Redesigning a minibinder against an Algoriphagus lipocalin-like protein

The target is a lipocalin-like protein from Algoriphagus.

Target sequence: MMNKKLLYLIASVLLLLGCSDEEVTPERTITGTWQSVFHLEDYDQVSTFEIIPDGTIKGSVTLRQKGSRVDLGYSSEFIGIYRVEDSKLIITRNQFSLPADSKLQYSDKELLMSVEDGKTIREYAIESDFSKFYYRCGVNESCPPPKPFIKID

Starting binder: SEAEKEALLDAIARAIEQVLKSAPSDDKELIILILKGLGRLVRRNRPLDDDDFDDAFDELWFAVMNAGPGSGNPSKDEVKELIAEIIKAALR

Predicted structure:
Amino acid sequence: MMNKKLLYLIASVLLLLGCSDEEVTPERTITGTWQSVFHLEDYDQVSTFEIIPDGTIKGSVTLRQKGSRVDLGYSSEFIGIYRVEDSKLIITRNQFSLPADSKLQYSDKELLMSVEDGKTIREYAIESDFSKFYYRCGVNESCPPPKPFIKID
Amino acid sequence: SEAEKEALLDAIARAIEQVLKSAPSDDKELIILILKGLGRLVRRNRPLDDDDFDDAFDELWFAVMNAGPGSGNPSKDEVKELIAEIIKAALR
Repeated sequence: MMNKKLLYLIASVLLLLGCSDEEVTPERTITGTWQSVFHLEDYDQVSTFEIIPDGTIKGSVTLRQKGSRVDLGYSSEFIGIYRVEDSKLIITRNQFSLPADSKLQYSDKELLMSVEDGKTIREYAIESDFSKFYYRCGVNESCPPPKPFIKID
Repeated sequence: SEAEKEALLDAIARAIEQVLKSAPSDDKELIILILKGLGRLVRRNRPLDDDDFDDAFDELWFAVMNAGPGSGNPSKDEVKELIAEIIKAALR
């Protein structure tokens, strides 16, 4: 049960901003559909996370021709669970799906083959205003600048 | 040449199938997504040299890590070496 003083503190901050927002919990703010577009030389790679209020997350990777908004098809898909802790989106899953034909770069969603995998845990940093989240490379990783996930709904 | 591109694409597809047949592991999706990304690079209409490969692998690594596969913080260099060994085995 949340402390009454903590509830008043949260409400007071929101009132100072002229907002009557009662949804100041990370999980409710993070729900929705988020998308990150990674521009490769020949294709755009589109990662989509559907973060559902019941604690499940559905992720997909689709490909698009450069400059197109239309998905060509699915490179991968997963279903997992998520939680928000200390401004981090934490995703856990133990399976993924991909085109059954290993020569295909993508396929229709119904042609994906499910693959059992080891349990994985991935963390994303959430911006303080919840406008975006992204994978932040560790000290020992060599990464280009992150492509943040932006809410599209 | 187109024949060399197709042979490498076939080797990458065989590598993916070998990873799919392996026992479940924390890195299976990561490795497969990298292999599929390499297949996309091979389909480009310009050759890859060693410098282009390193830059392309770095970009692909970040794209895959951004999508969220795998567990923990895998070493990029270790995965790069594993991918090279997997492709080498598939070419034989």

Every structure and effect on binding described here comes from calculation, not from laboratory measurement.

1. What does K36M+G72P do, when the binder's K36, on helix 2, hydrogen-bonds to the backbone of target L104, and its loop residue G72 grazes target I121 and R122? The pair is predicted to stabilize the complex and becomes the baseline. M36 rests against target S75 and L98, and P72 against target I121. Added nonpolar contact probably helps, though neither mutation can be credited alone.

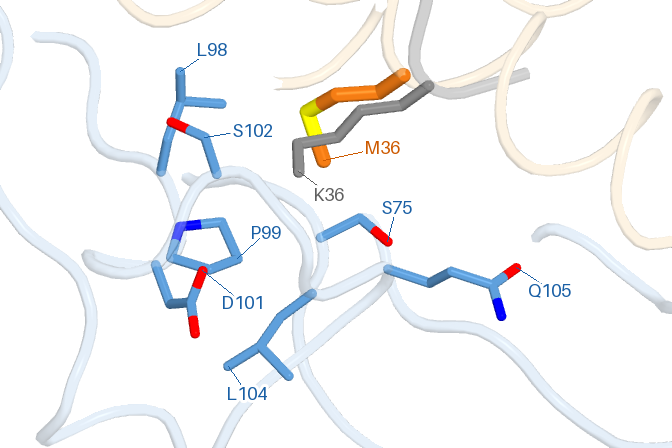
K36M, with the old side chain gray, the new one orange, and target residues including S75, L98 and L104 blue. These views use one predicted model apiece and draw its polar contacts as dashes; the discussion ignores those that don't recur across predictions.

2. On binder helix 3, N66 hydrogen-bonds to target S36 and, through its backbone, to target Y124, so how does N66S fare? The calculation disfavors it. Serine keeps the backbone bond and touches target F38, but appears too short to reach S36.

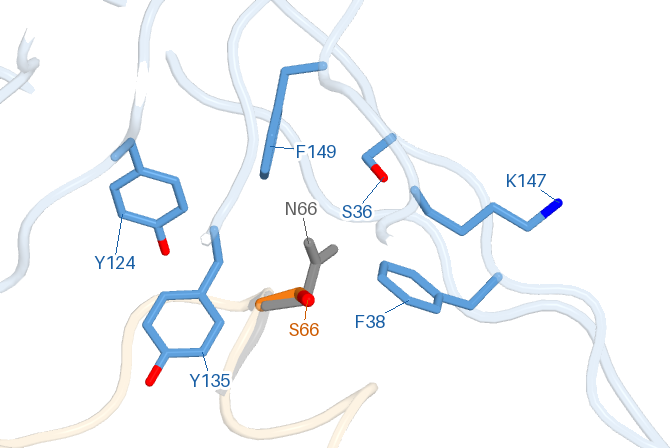
N66S beside target S36, F38 and Y124.

3. What follows from G70L, at a binder loop glycine whose backbone hydrogen-bonds to that of target I121? It is predicted to destabilize the complex greatly. The backbone now bonds to target R122 instead, suggesting that leucine cannot hold the loop shape that glycine allows.

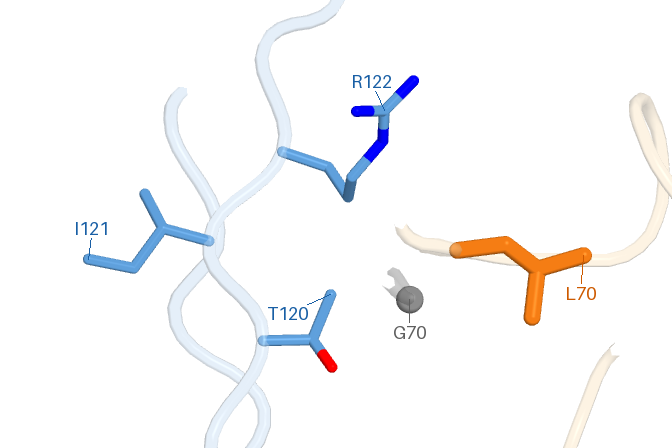
G70L with target T120, I121 and R122.

4. In the same loop, P69 lies against target F78, I91, R93 and I121, so what about P69K? This variant is disfavored. Lysine trades those contacts for a salt bridge with target E141. A long, positive side chain may be ill suited to the original spot beside R93.

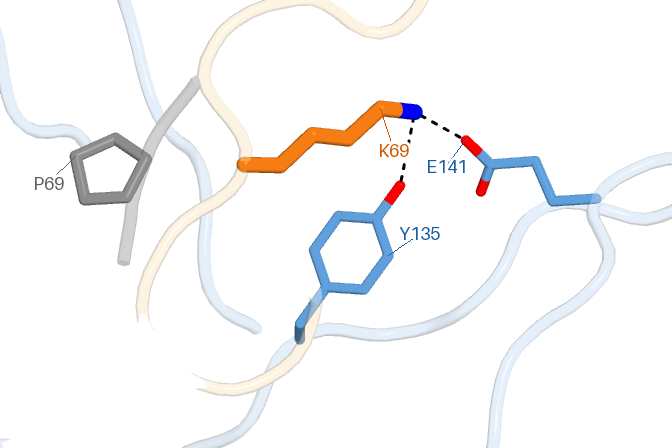
P69K near target Y135 and E141, with the old binder laid onto the new pose.

5. How does F62N+P69I do, replacing that proline along with a helix 3 ring that touches target F38, Y135, C137, C143 and P144? Predicted stability is about the same, and the baseline stays. N62 still meets F38 and P144, while the backbone of I69 hydrogen-bonds to target R122. The mutations could each be neutral or could offset one another.

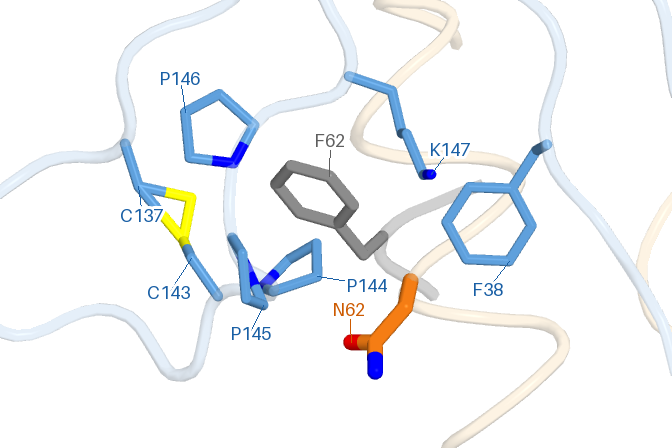
F62N among target F38, C137, C143 and P144.

6. Binder E59, on helix 3, leans on target L40, so what happens with the hydrophobic replacement E59V? The calculation strongly disfavors it and finds no reliable bound arrangement, leaving no new contacts to interpret. Valine's poor fit to helices is one possible cause, and loss of the carboxylate another.

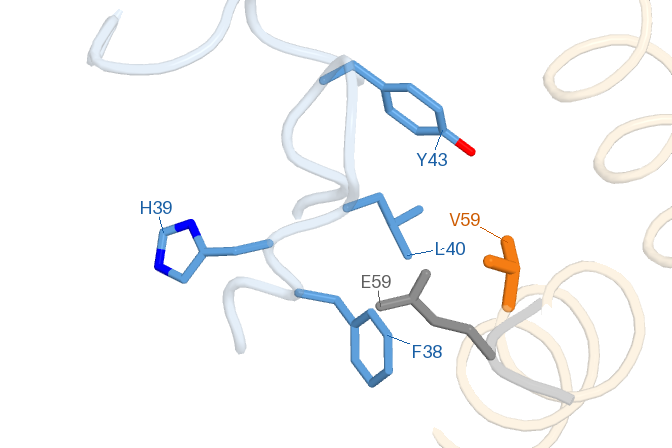
E59V laid onto the earlier design's pose, near target F38, L40 and Y43.

7. What comes of M65R, where the helix 3 methionine contacts target R122 and Y135? Arginine is predicted to stabilize the complex and joins the baseline. It stays against Y135, adds a hydrogen bond to it, and forms a salt bridge with target E141. These gains seem to outweigh having the positive R122 close by.

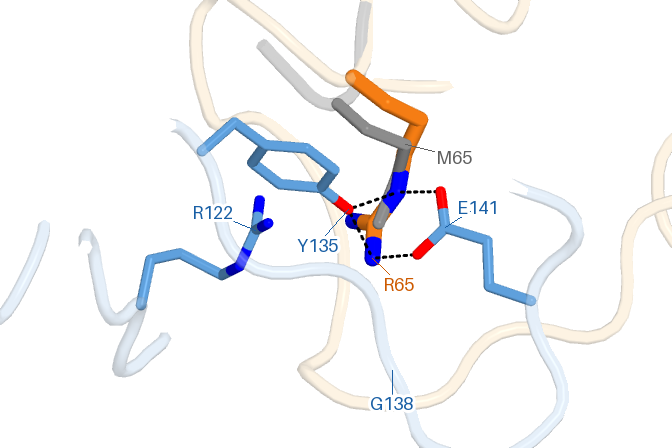
M65R with target R122, Y135 and E141.

8. The backbone of binder loop residue S25 now hydrogen-bonds to target D117, so does S25Q matter? It is heavily disfavored, and no trustworthy placement of the binder emerges. The cause is unclear, although the loop may depend on serine for its shape.

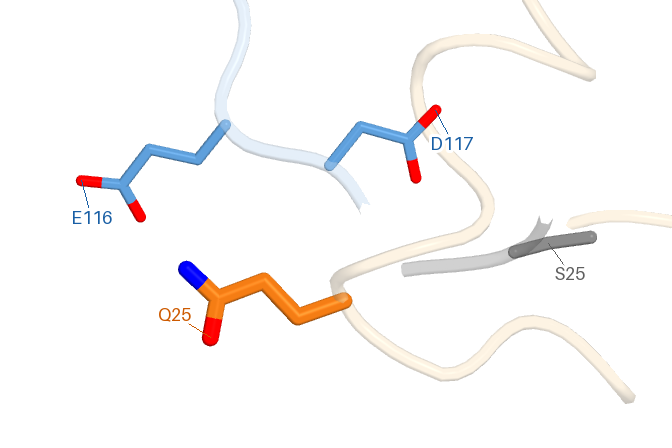
S25Q laid onto the earlier design's pose, beside target E116 and D117.

9. What is the effect of R44S+A63Y, given that R44 on helix 2 makes a salt bridge with target D42, while A63 on helix 3 touches target F38 and L40 and bonds through its backbone to target Q45? A large destabilization is predicted. S44 only brushes D42, and Y63 lies against target Q45, V61 and S75. The lost charge pair, the added bulk or both could be responsible.

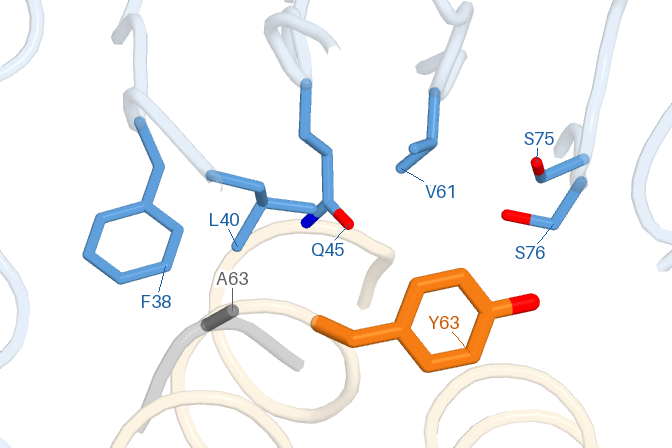
A63Y among target F38, L40, Q45, V61 and S75.

10. With binder F62 against target F38, C143 and P144, and binder loop residue P74 just reaching target E141, how does F62R+P74A turn out? The calculation disfavors the pair. R62 retains F38 and P144, and A74 has no lasting contact. Arginine may suit this nonpolar patch poorly, or the loop may miss proline's rigidity.

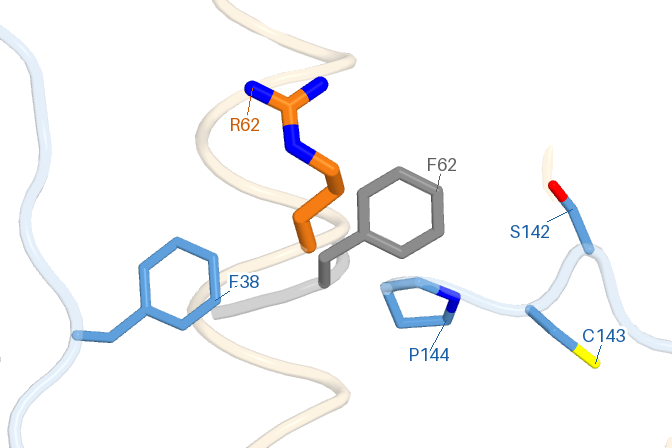
F62R beside target F38, C143 and P144.

11. And what if F62N alone replaces the ring that meets target F38, C143 and P144? This variant is favored and becomes the baseline. N62 keeps F38 and P144, while elsewhere binder L41 reaches target Y43 and binder R46 gains a salt bridge with target D42. The local contacts do not explain the gain, but a smaller residue may let the binder settle differently.

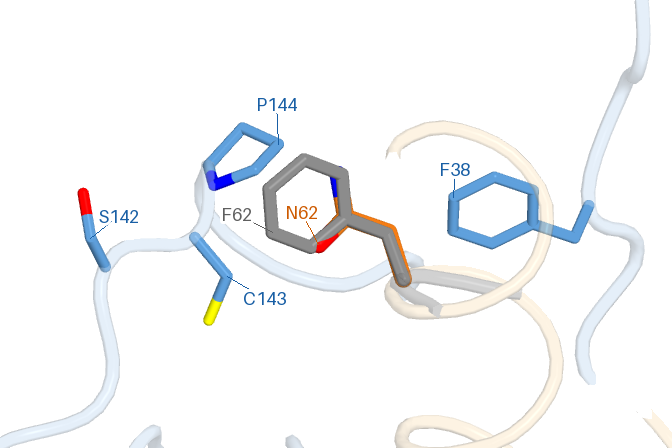
F62N beside target F38, C143 and P144.

12. How does N66S behave on this baseline, where binder N66 bonds to target S36 and Y124 and touches target F38? It is predicted to destabilize the complex severely. Serine contacts target F38 and K147 but makes neither bond, and binder G68 also loses its backbone bond to Y124. That wider loss may explain why the penalty is larger than before.

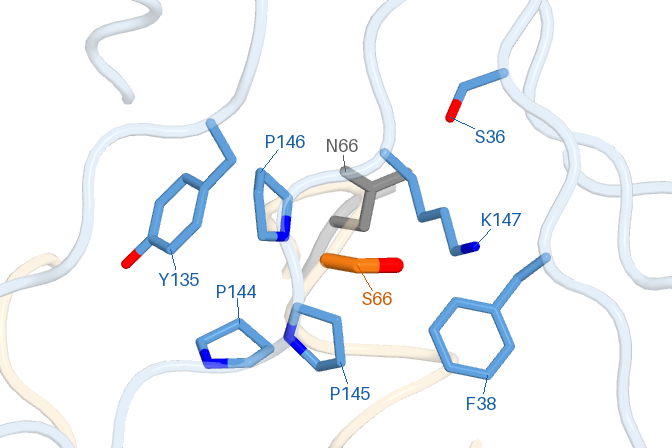
N66S with target S36, F38 and K147.

13. What does P69I do by itself, now that the binder's proline rests on target R93? The calculation is essentially indifferent, so proline stays. Isoleucine only skims target V61 and R122, which suggests that close packing at this position is dispensable.

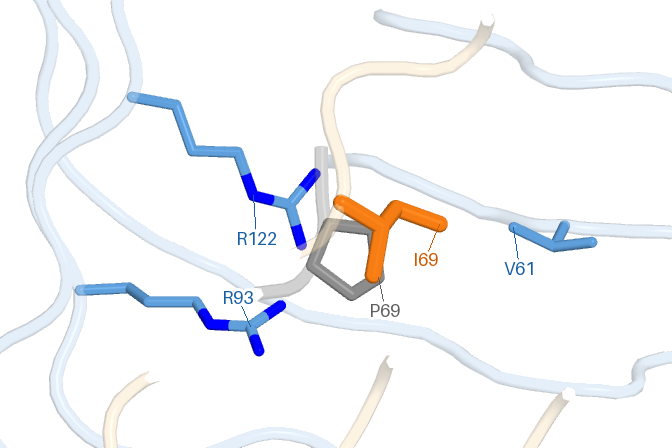
P69I near target V61, R93 and R122.

14. Binder A7, on helix 1, has no regular partner, and W61, on helix 3, grazes target E141, so where does A7R+W61Y lead? It is strongly disfavored. Neither new residue makes steady contact with the target, so direct interactions do not explain this. An effect on the binder's own fold is possible.

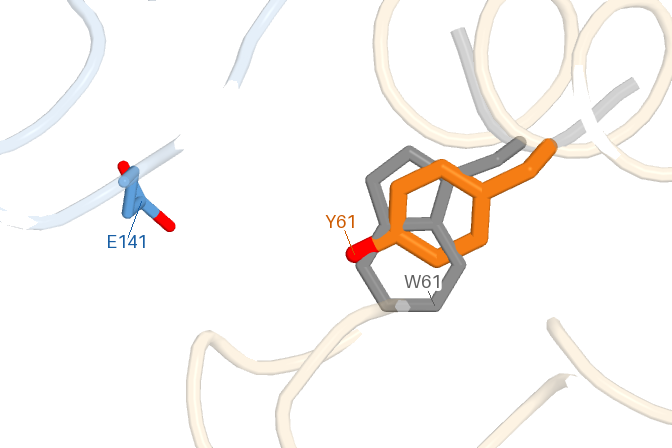
W61Y with target E141.

15. What results from S25A+E59Q, when binder S25 lightly touches target D117, and binder E59 contacts target L40 and E41, bonding to the E41 backbone despite their like charges? The pair is predicted to destabilize the complex substantially. Both positions lose steady contact, and the links from binder R44 and R46 to target D42 lose a hydrogen bond and a salt bridge. The binder may have shifted, but either mutation could be the cause.

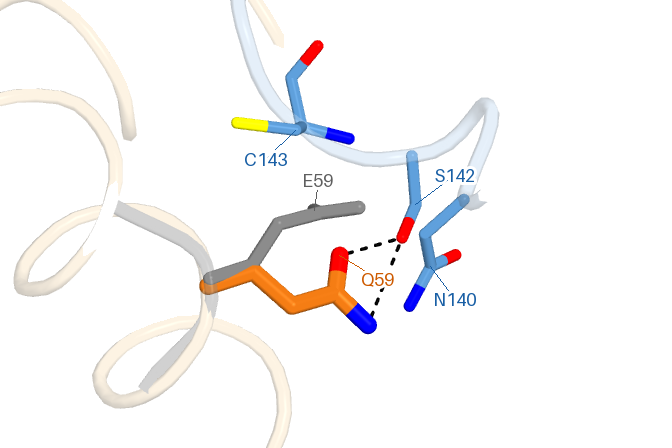
E59Q near target N140, S142 and C143, with the old binder laid onto the new pose.

The best design overall is variant 11, which carries K36M+F62N+M65R+G72P and is predicted to form a far more stable complex than the starting binder.

Final binder: SEAEKEALLDAIARAIEQVLKSAPSDDKELIILILMGLGRLVRRNRPLDDDDFDDAFDELWNAVRNAGPGSPNPSKDEVKELIAEIIKAALR

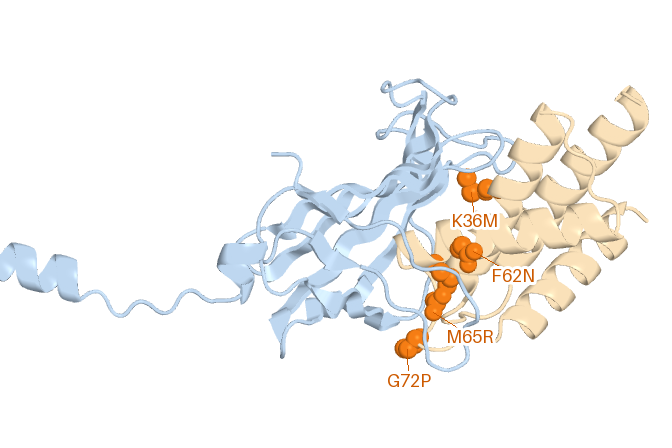
The final complex, with the target pale blue, the binder pale orange and the mutated side chains as orange spheres.

On binder helix 3, the predictions favor well-placed polar side chains: asparagine at 66 to reach target S36, arginine at 65 for target Y135 and E141, and a compact asparagine at 62 beside target F38 and P144. They also favor methionine at 36 with proline at 72, tested only together. Among the unmutated contacts, binder E29 pairs with target R93, binder R46 pairs with target E41 and D42, and the nonpolar binder L20 and I32 cover target V115 and L98.

The calculations support keeping binder S25, E59 and G70, while position 69 accepts proline or isoleucine. They argue against serine at 66, lysine at 69 and leucine at 70, and against the pairs R44S+A63Y, F62R+P74A and A7R+W61Y. The last of these shows that even residues with little target contact should be changed with care.